The target is a DUF4325 domain-containing protein from Alphaproteobacteria.

Target sequence: MTTSINIARDYTPYPGGRYPEDGKGNGTTFREKFLLPIIREGKTADVVLDGAAGYPSSFLDEAFAGLVRNEGFTPEQVLAAFHFVATQPGFGRFILLVEDFIRKASPEGARTRGH

Starting minibinder: PADDMSDEEWRADVRRNYLETLRRIASGDAEPEALAKAIALAQVFGGDYREARREVERLLRELRAQ

Folding the sequences together gives this model.
């Protein structure tokens, strides 16, 4: 079963910031409220990007790459769970950006020294 | 990317929207949440939330002083 999440309609047309102190449209709150319930249950969702003013990189990174860093999912799990949709002119760039953030993320505490 | 808008065109469009939003706030004609919109648009070009908020507030002070 596939859910549809429209960020602008369901959360805010003005996403921005990483943490709750950055405002109502922050990436941590979005991750916890909309993304975690989907991926923890092994479900998938279409994530519609149209309708927002734009997507600051900090928001995208915290919301989606935070699933890897903070919640311990693999990049592959996150990319399999969330399918990005953008039809608005210029918005395809946000898909590229968020997928890059997900692919480059590593779990918090996974750092190694040396080598 | 595969969409119809180049980076240059897209950045110009975002900047026009940003400046128009600021002008409407300064003149008292802005819609609800216009401040949140302006801060979101400012963040699209980089910078964190606090930097974007400070820049928006600085520009609004300048516009109101004119």
């Amino acid at each position: 079963m596939t859910t549809s999440i429209n960020i602008a309609r369901d959360y805010t047309p003005y996403p921005g910031g990483r943490y709750p102190e950055d405002g109502k449209g922050n990436g941590t709150t979005f991750r916890e409220k909309f993304l975690l319930p989907i991926i923890r249950e092994g479900k998938t969702a279409d994530v519609v990007l149209d309708g927002a003013a734009g997507y600051p990189s900090s928001f995208l990174d915290e919301a989606f790459a935070g699933l890897v860093r903070n919640e311990g999912f693999t990049p592959e799990q996150v990319l399999a769970a969330f399918h990005f949709v953008a039809t608005q002119p210029g918005f395809g760039r946000f898909i590229l950006l968020v997928e890059d953030f997900i692919r480059k993320a590593s779990p918090e505490g996974a750092r190694t020294r040396g080598h | 990317p595969a969409d119809d808008m180049s980076d240059e065109e897209w950045r110009a469009d975002v900047r026009r929207n940003y400046l128009e939003t600021l002008r409407r706030i300064a003149s008292g004609d802005a819609e609800p949440e216009a401040l949140a919109k302006a801060i979101a648009l400012a963040q699209v070009f980089g910078g964190d939330y606090r930097e974007a908020r400070r820049e928006v507030e600085r520009l609004l002070r300048e516009l109101r002083a004119q």

All structures and rankings here are computational predictions, and none has been measured.

## Round 1: M5->W, K37->V, Q43->W

In the starting binder, M5 rests on target P89 and G90, and K37 on target Y14. Binder Q43 lies against target G16 and P56 and hydrogen-bonds to the G17 backbone.

The variant ranks lower and is dropped. It cannot be placed reliably on the target, so no contacts explain the decline.

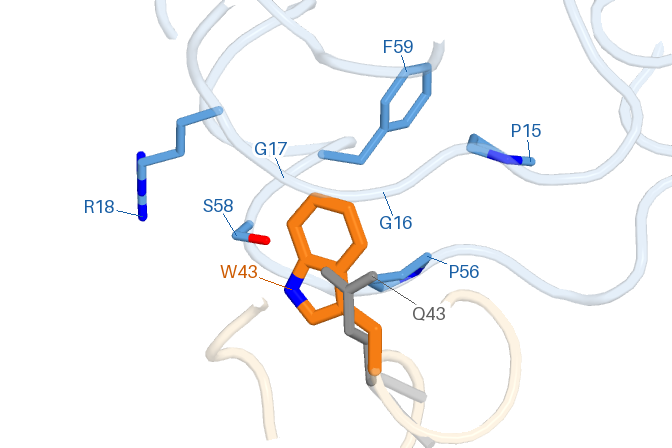
Q43->W overlaid on the parent's pose, with the old side chain gray, the new one orange and target residues, including G16, G17 and P56, blue. Only one of the repeated predictions is pictured each time, with dashes for its possible hydrogen bonds; the text follows the consensus of the predictions, so the two can differ.

## Round 2: D3->M, Q43->M

Binder D3, in the N-terminal loop, hydrogen-bonds to the backbone of target G90 and G92. Binder Q43, in helix 2, bonds to target G17.

The ranking hardly moves, and the parent sequence stays. M3 finds no lasting contact, while M43 keeps the packing on target G16 and P56 without the hydrogen bond. The lost bonds seem dispensable in this background.

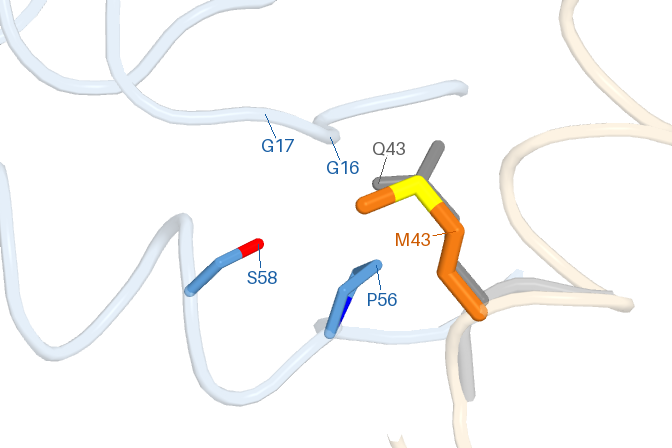
Q43->M beside target G16, G17, P56 and S58.

## Round 3: E33->T

Binder E33, a loop residue, leans on target Y14.

Threonine ranks level with the parent sequence and is not adopted. It still touches Y14, suggesting that this contact needs no negative charge. Elsewhere, binder M5 loses touch with target G90.

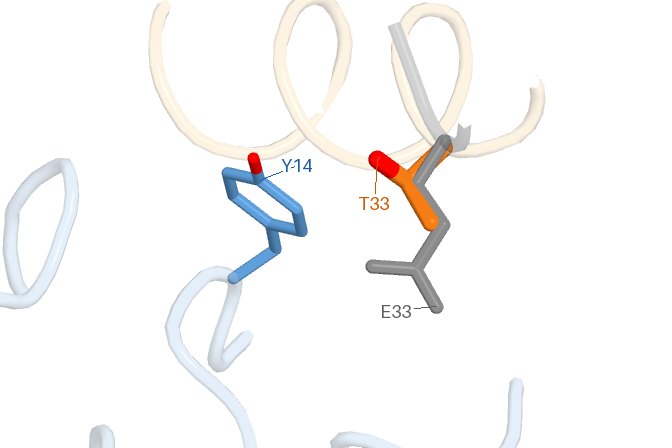
E33->T next to target Y14.

## Round 4: P1->I, M5->V, W10->D

Binder P1 touches target L96, and binder M5 meets target P89 and G90. W10, in the binder's first helix, sits against target G90, R93 and F94.

This combination ranks far lower and is discarded, with no dependable model of the complex. Putting a small charged group where a large ring lay against F94 is a plausible cause, though the other substitutions may contribute.

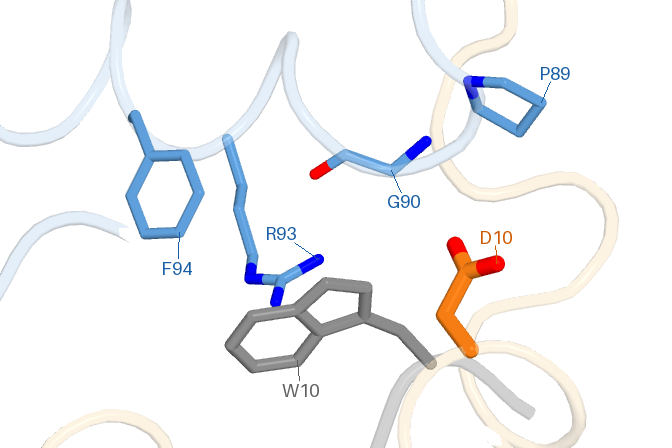
W10->D among target P89, G90, R93 and F94.

## Round 5: D3->L, A40->L, Y49->S

Binder D3 bonds to the target backbone at G90 and G92. Binder A40, in helix 2, touches target Y14, and binder Y49, in helix 3, rests on target D22.

The result ranks about the same, leaving the parent sequence in place. L3 only grazes target G92 and R93, L40 spreads over target Y14, P15, A53, G54 and P56, and S49 hydrogen-bonds to D22. Either the broader packing adds little or the other substitutions offset it.

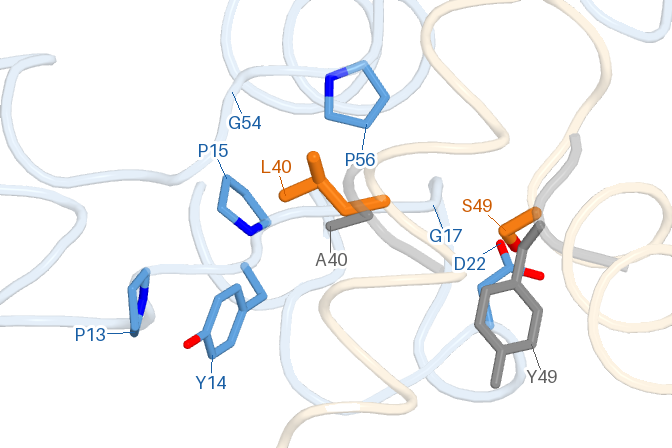
A40->L and Y49->S with target Y14, P15, D22, G54 and P56.

## Round 6: A40->N

The methyl group of binder A40 reaches only target Y14.

With asparagine the design ranks far higher and becomes the parent sequence. N40 keeps the Y14 contact and hydrogen-bonds to the backbone of target P15 and G54. Loops often leave backbone groups unpaired, and the amide probably helps by satisfying them while bridging separate target loops.

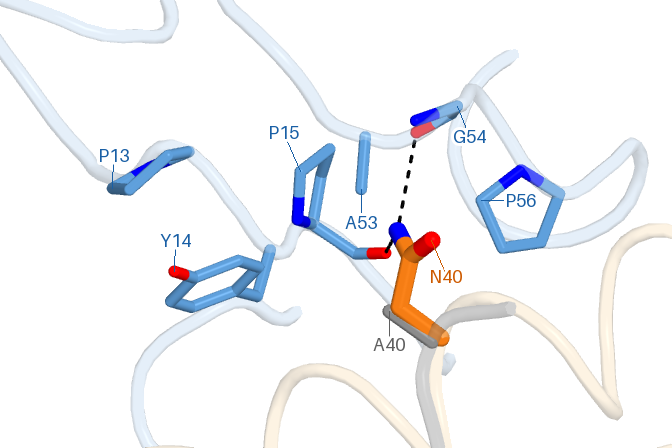
A40->N with target Y14, P15, A53 and G54.

## Round 7: W10->F, D48->S

Binder W10 now lies against target R93 and F94, while binder D48, in a loop, has no persistent target contact.

The pair ranks higher and is carried forward. F10 touches target G90 and F91 as well as R93 and F94, S48 stays off the interface, and binder V44 loses a contact with target P56. The smaller ring may fit this aromatic patch better, although an effect of removing the charge at 48 cannot be excluded.

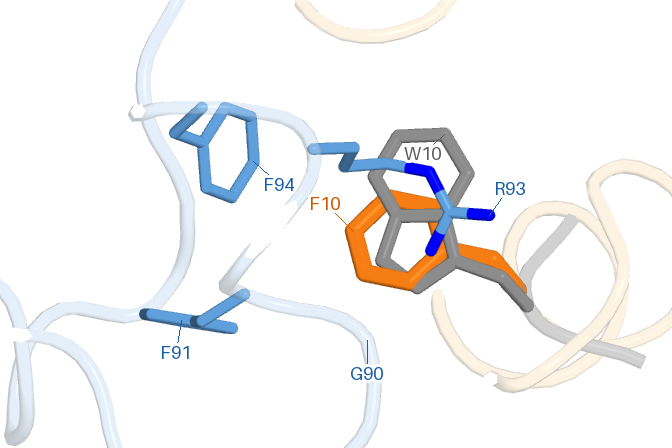
W10->F against target G90, F91, R93 and F94.

## Round 8: K37->R

Binder K37, in helix 2, lies along target Y14.

Arginine ranks lower, so lysine stays. R37 also touches Y14, and the contacts do not explain the difference. Since the charge is unchanged, side-chain shape may matter.

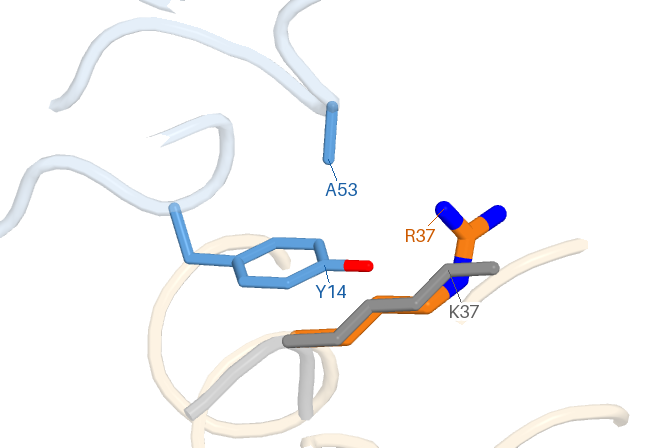
K37->R near target Y14 and A53.

## Round 9: N40->S, Q43->M, Y49->K

Binder N40 bonds to target P15 and G54, and binder Q43 to target G17. Binder Y49 touches target G17 and D22 and bonds to the D22 backbone.

Together the substitutions rank higher, giving a new parent sequence. S40 keeps the P15 bond but loses G54, and M43 gives up G17. K49 runs along target G16, G17 and D22 and bonds to the backbone of G16, D22 and K24. Its flexible chain and amino group suit backbone carbonyls, a gain that probably outweighs the losses.

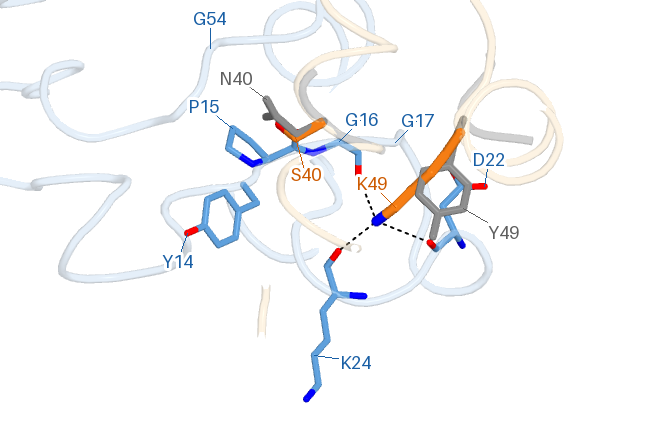
Y49->K and N40->S with target P15, G16, G17, D22, K24 and G54.

## Round 10: F10->A, L41->F

Binder F10 sits among target G90, F91, R93 and F94, and binder L41, in helix 2, touches target A53.

The variant ranks far lower and is set aside, its position on the target uncertain. Alanine may leave the aromatic patch uncovered, phenylalanine may crowd A53, or both.

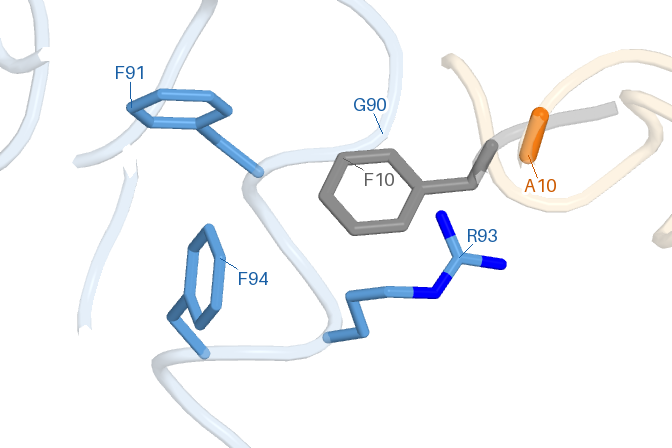
F10->A overlaid on the parent's pose, with target G90, F91, R93 and F94.

## Round 11: F10->W, K49->S

Binder F10 covers the patch around target F91 and F94, while binder K49 bonds to target G16, D22 and K24.

A lower ranking leaves the parent sequence unchanged. W10 misses F91 and S49 reaches only D22, although binder V44 regains target P56. Both a poorer ring fit and serine's short reach could contribute.

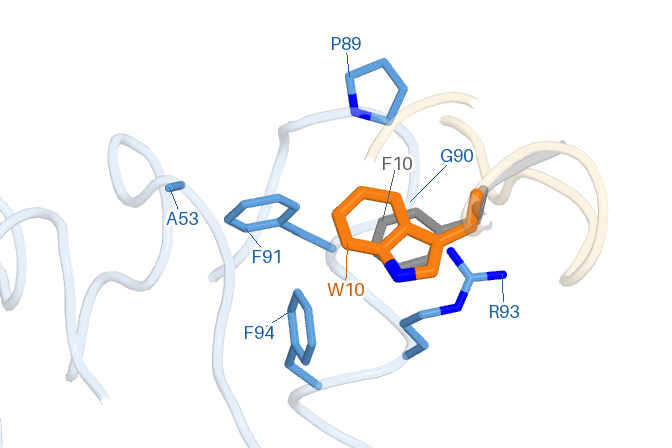
F10->W beside target G90, F91, R93 and F94.

## Round 12: D7->L, F10->Y

Binder D7, in helix 1, forms a salt bridge with target R93, which binder F10 also touches.

This design ranks far lower and is not kept. L7 only brushes R93, whereas Y10 retains all of phenylalanine's partners. The lost salt bridge is the likelier cause, but burying the tyrosine hydroxyl could also be costly.

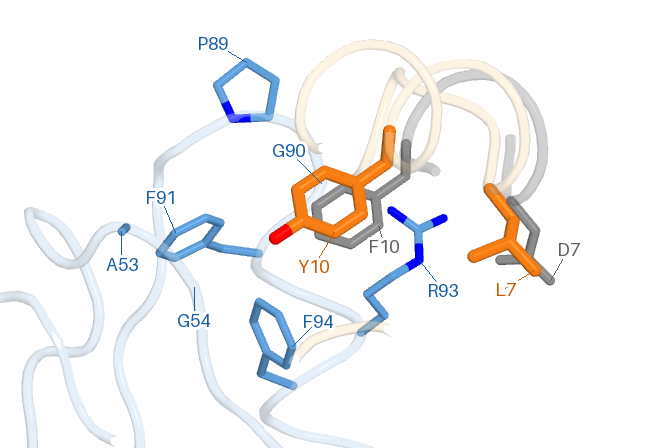
F10->Y and D7->L with target G90, F91, R93 and F94.

## Round 13: D7->N, F10->I, E33->D

Binder D7 pairs with target R93, binder F10 covers the adjoining aromatic patch, and binder E33 touches target Y14.

The parent sequence holds, as the variant ranks far lower. No reliable complex is predicted. Losing both the charge at 7 and the ring at 10 plausibly undermines helix 1's contacts, but neither effect is isolated.

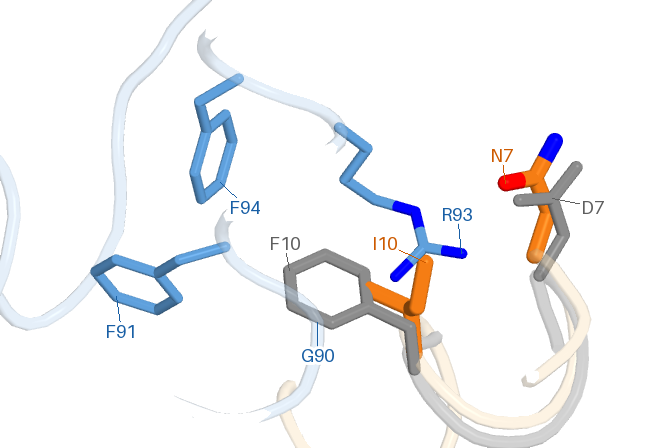
F10->I and D7->N overlaid on the parent's pose, near target F91, R93 and F94.

## Round 14: S40->N, M43->Q, F45->M

In the binder's second helix, S40 touches target Y14 and bonds to P15, while M43 rests on target G16 and P56. Binder F45 has no consistent target contact.

The combination ranks higher and takes over as the parent sequence. N40 recovers the backbone bond to target G54, and Q43 the one to target G17. M45 stays off the interface. Binder V44 gains target Y55 and P56, while binder K49 loses its bond to G16. The restored amides probably complement K49, though M45 could help indirectly.

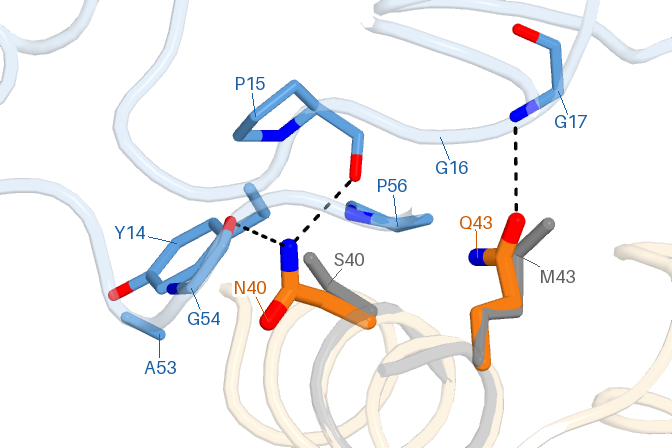
S40->N and M43->Q with target Y14, P15, G17, G54 and P56.

## Round 15: K37->R, L41->D

Binder K37 contacts target Y14, and binder L41 contacts target A53.

These substitutions rank lower and are dropped. R37 stays on Y14, but D41 scarcely reaches A53, which binder N40 now touches. Arginine alone ranks lower in round 8, so any added cost of a charge at 41 is uncertain.

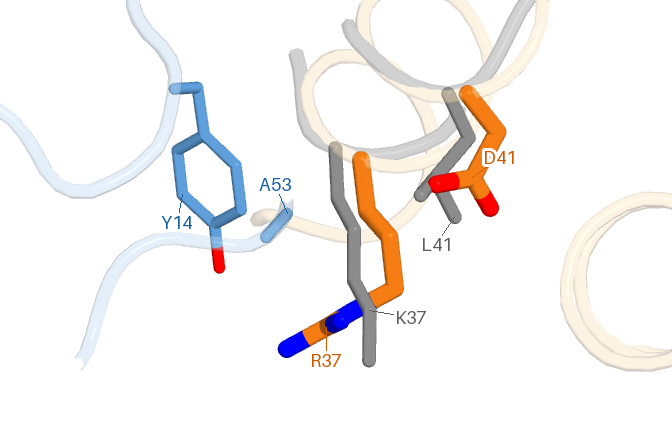
K37->R and L41->D beside target Y14 and A53.

## Round 16: M5->Q, S6->D, K49->R

Binder M5 rests on target P89 and G90, and binder M5 and S6 both bond through their backbones to target R93. Binder K49 lies along target G16 and G17 and bonds to D22 and K24.

The variant ranks far lower and is not retained. Without a trustworthy pose the cause is unclear: the N-terminal loop may be disturbed, or arginine may fit poorly where lysine sat.

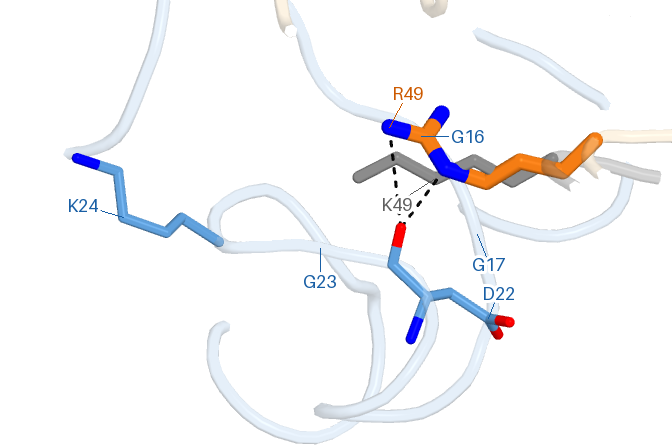
K49->R with target G16, G17, D22, G23 and K24.

## What the predictions favor

The best design comes from round 14 and ranks far higher than the start. It carries W10->F, A40->N, F45->M, D48->S and Y49->K, and its interface is predicted with confidence.

Final sequence: PADDMSDEEFRADVRRNYLETLRRIASGDAEPEALAKAINLAQVMGGSKREARREVERLLRELRAQ

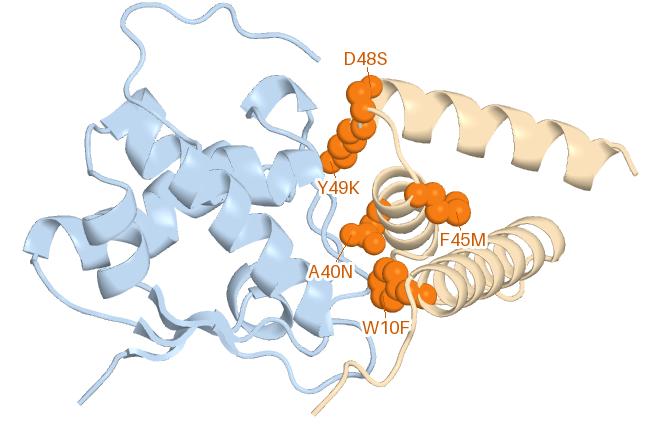
The final complex, with the target pale blue, the binder pale orange and side chains that differ from the start as orange spheres.

The predictions favor polar side chains that reach the backbone of the target's loops. Asparagine at binder position 40, bridging target P15 and G54, has the clearest support. Lysine at binder 49 appears to suit the backbone of target D22 and K24. Glutamine at binder 43 bonds to target G17, though methionine seems tolerated.

Around target F91, R93 and F94, the favored binder residues are phenylalanine at 10 for packing and aspartate at 7 for the salt bridge, with M5 and S6 alongside. This evidence comes from combined substitutions. Binder K37, L41 and V44 add packing against target Y14, A53 and G54 to P56, respectively.

The predictions disfavor arginine at binder position 37. Designs that lose the ring at 10, the charge at 7 or the leucine at 41 also rank lower, as does the one with arginine at 49, although each carries other substitutions too.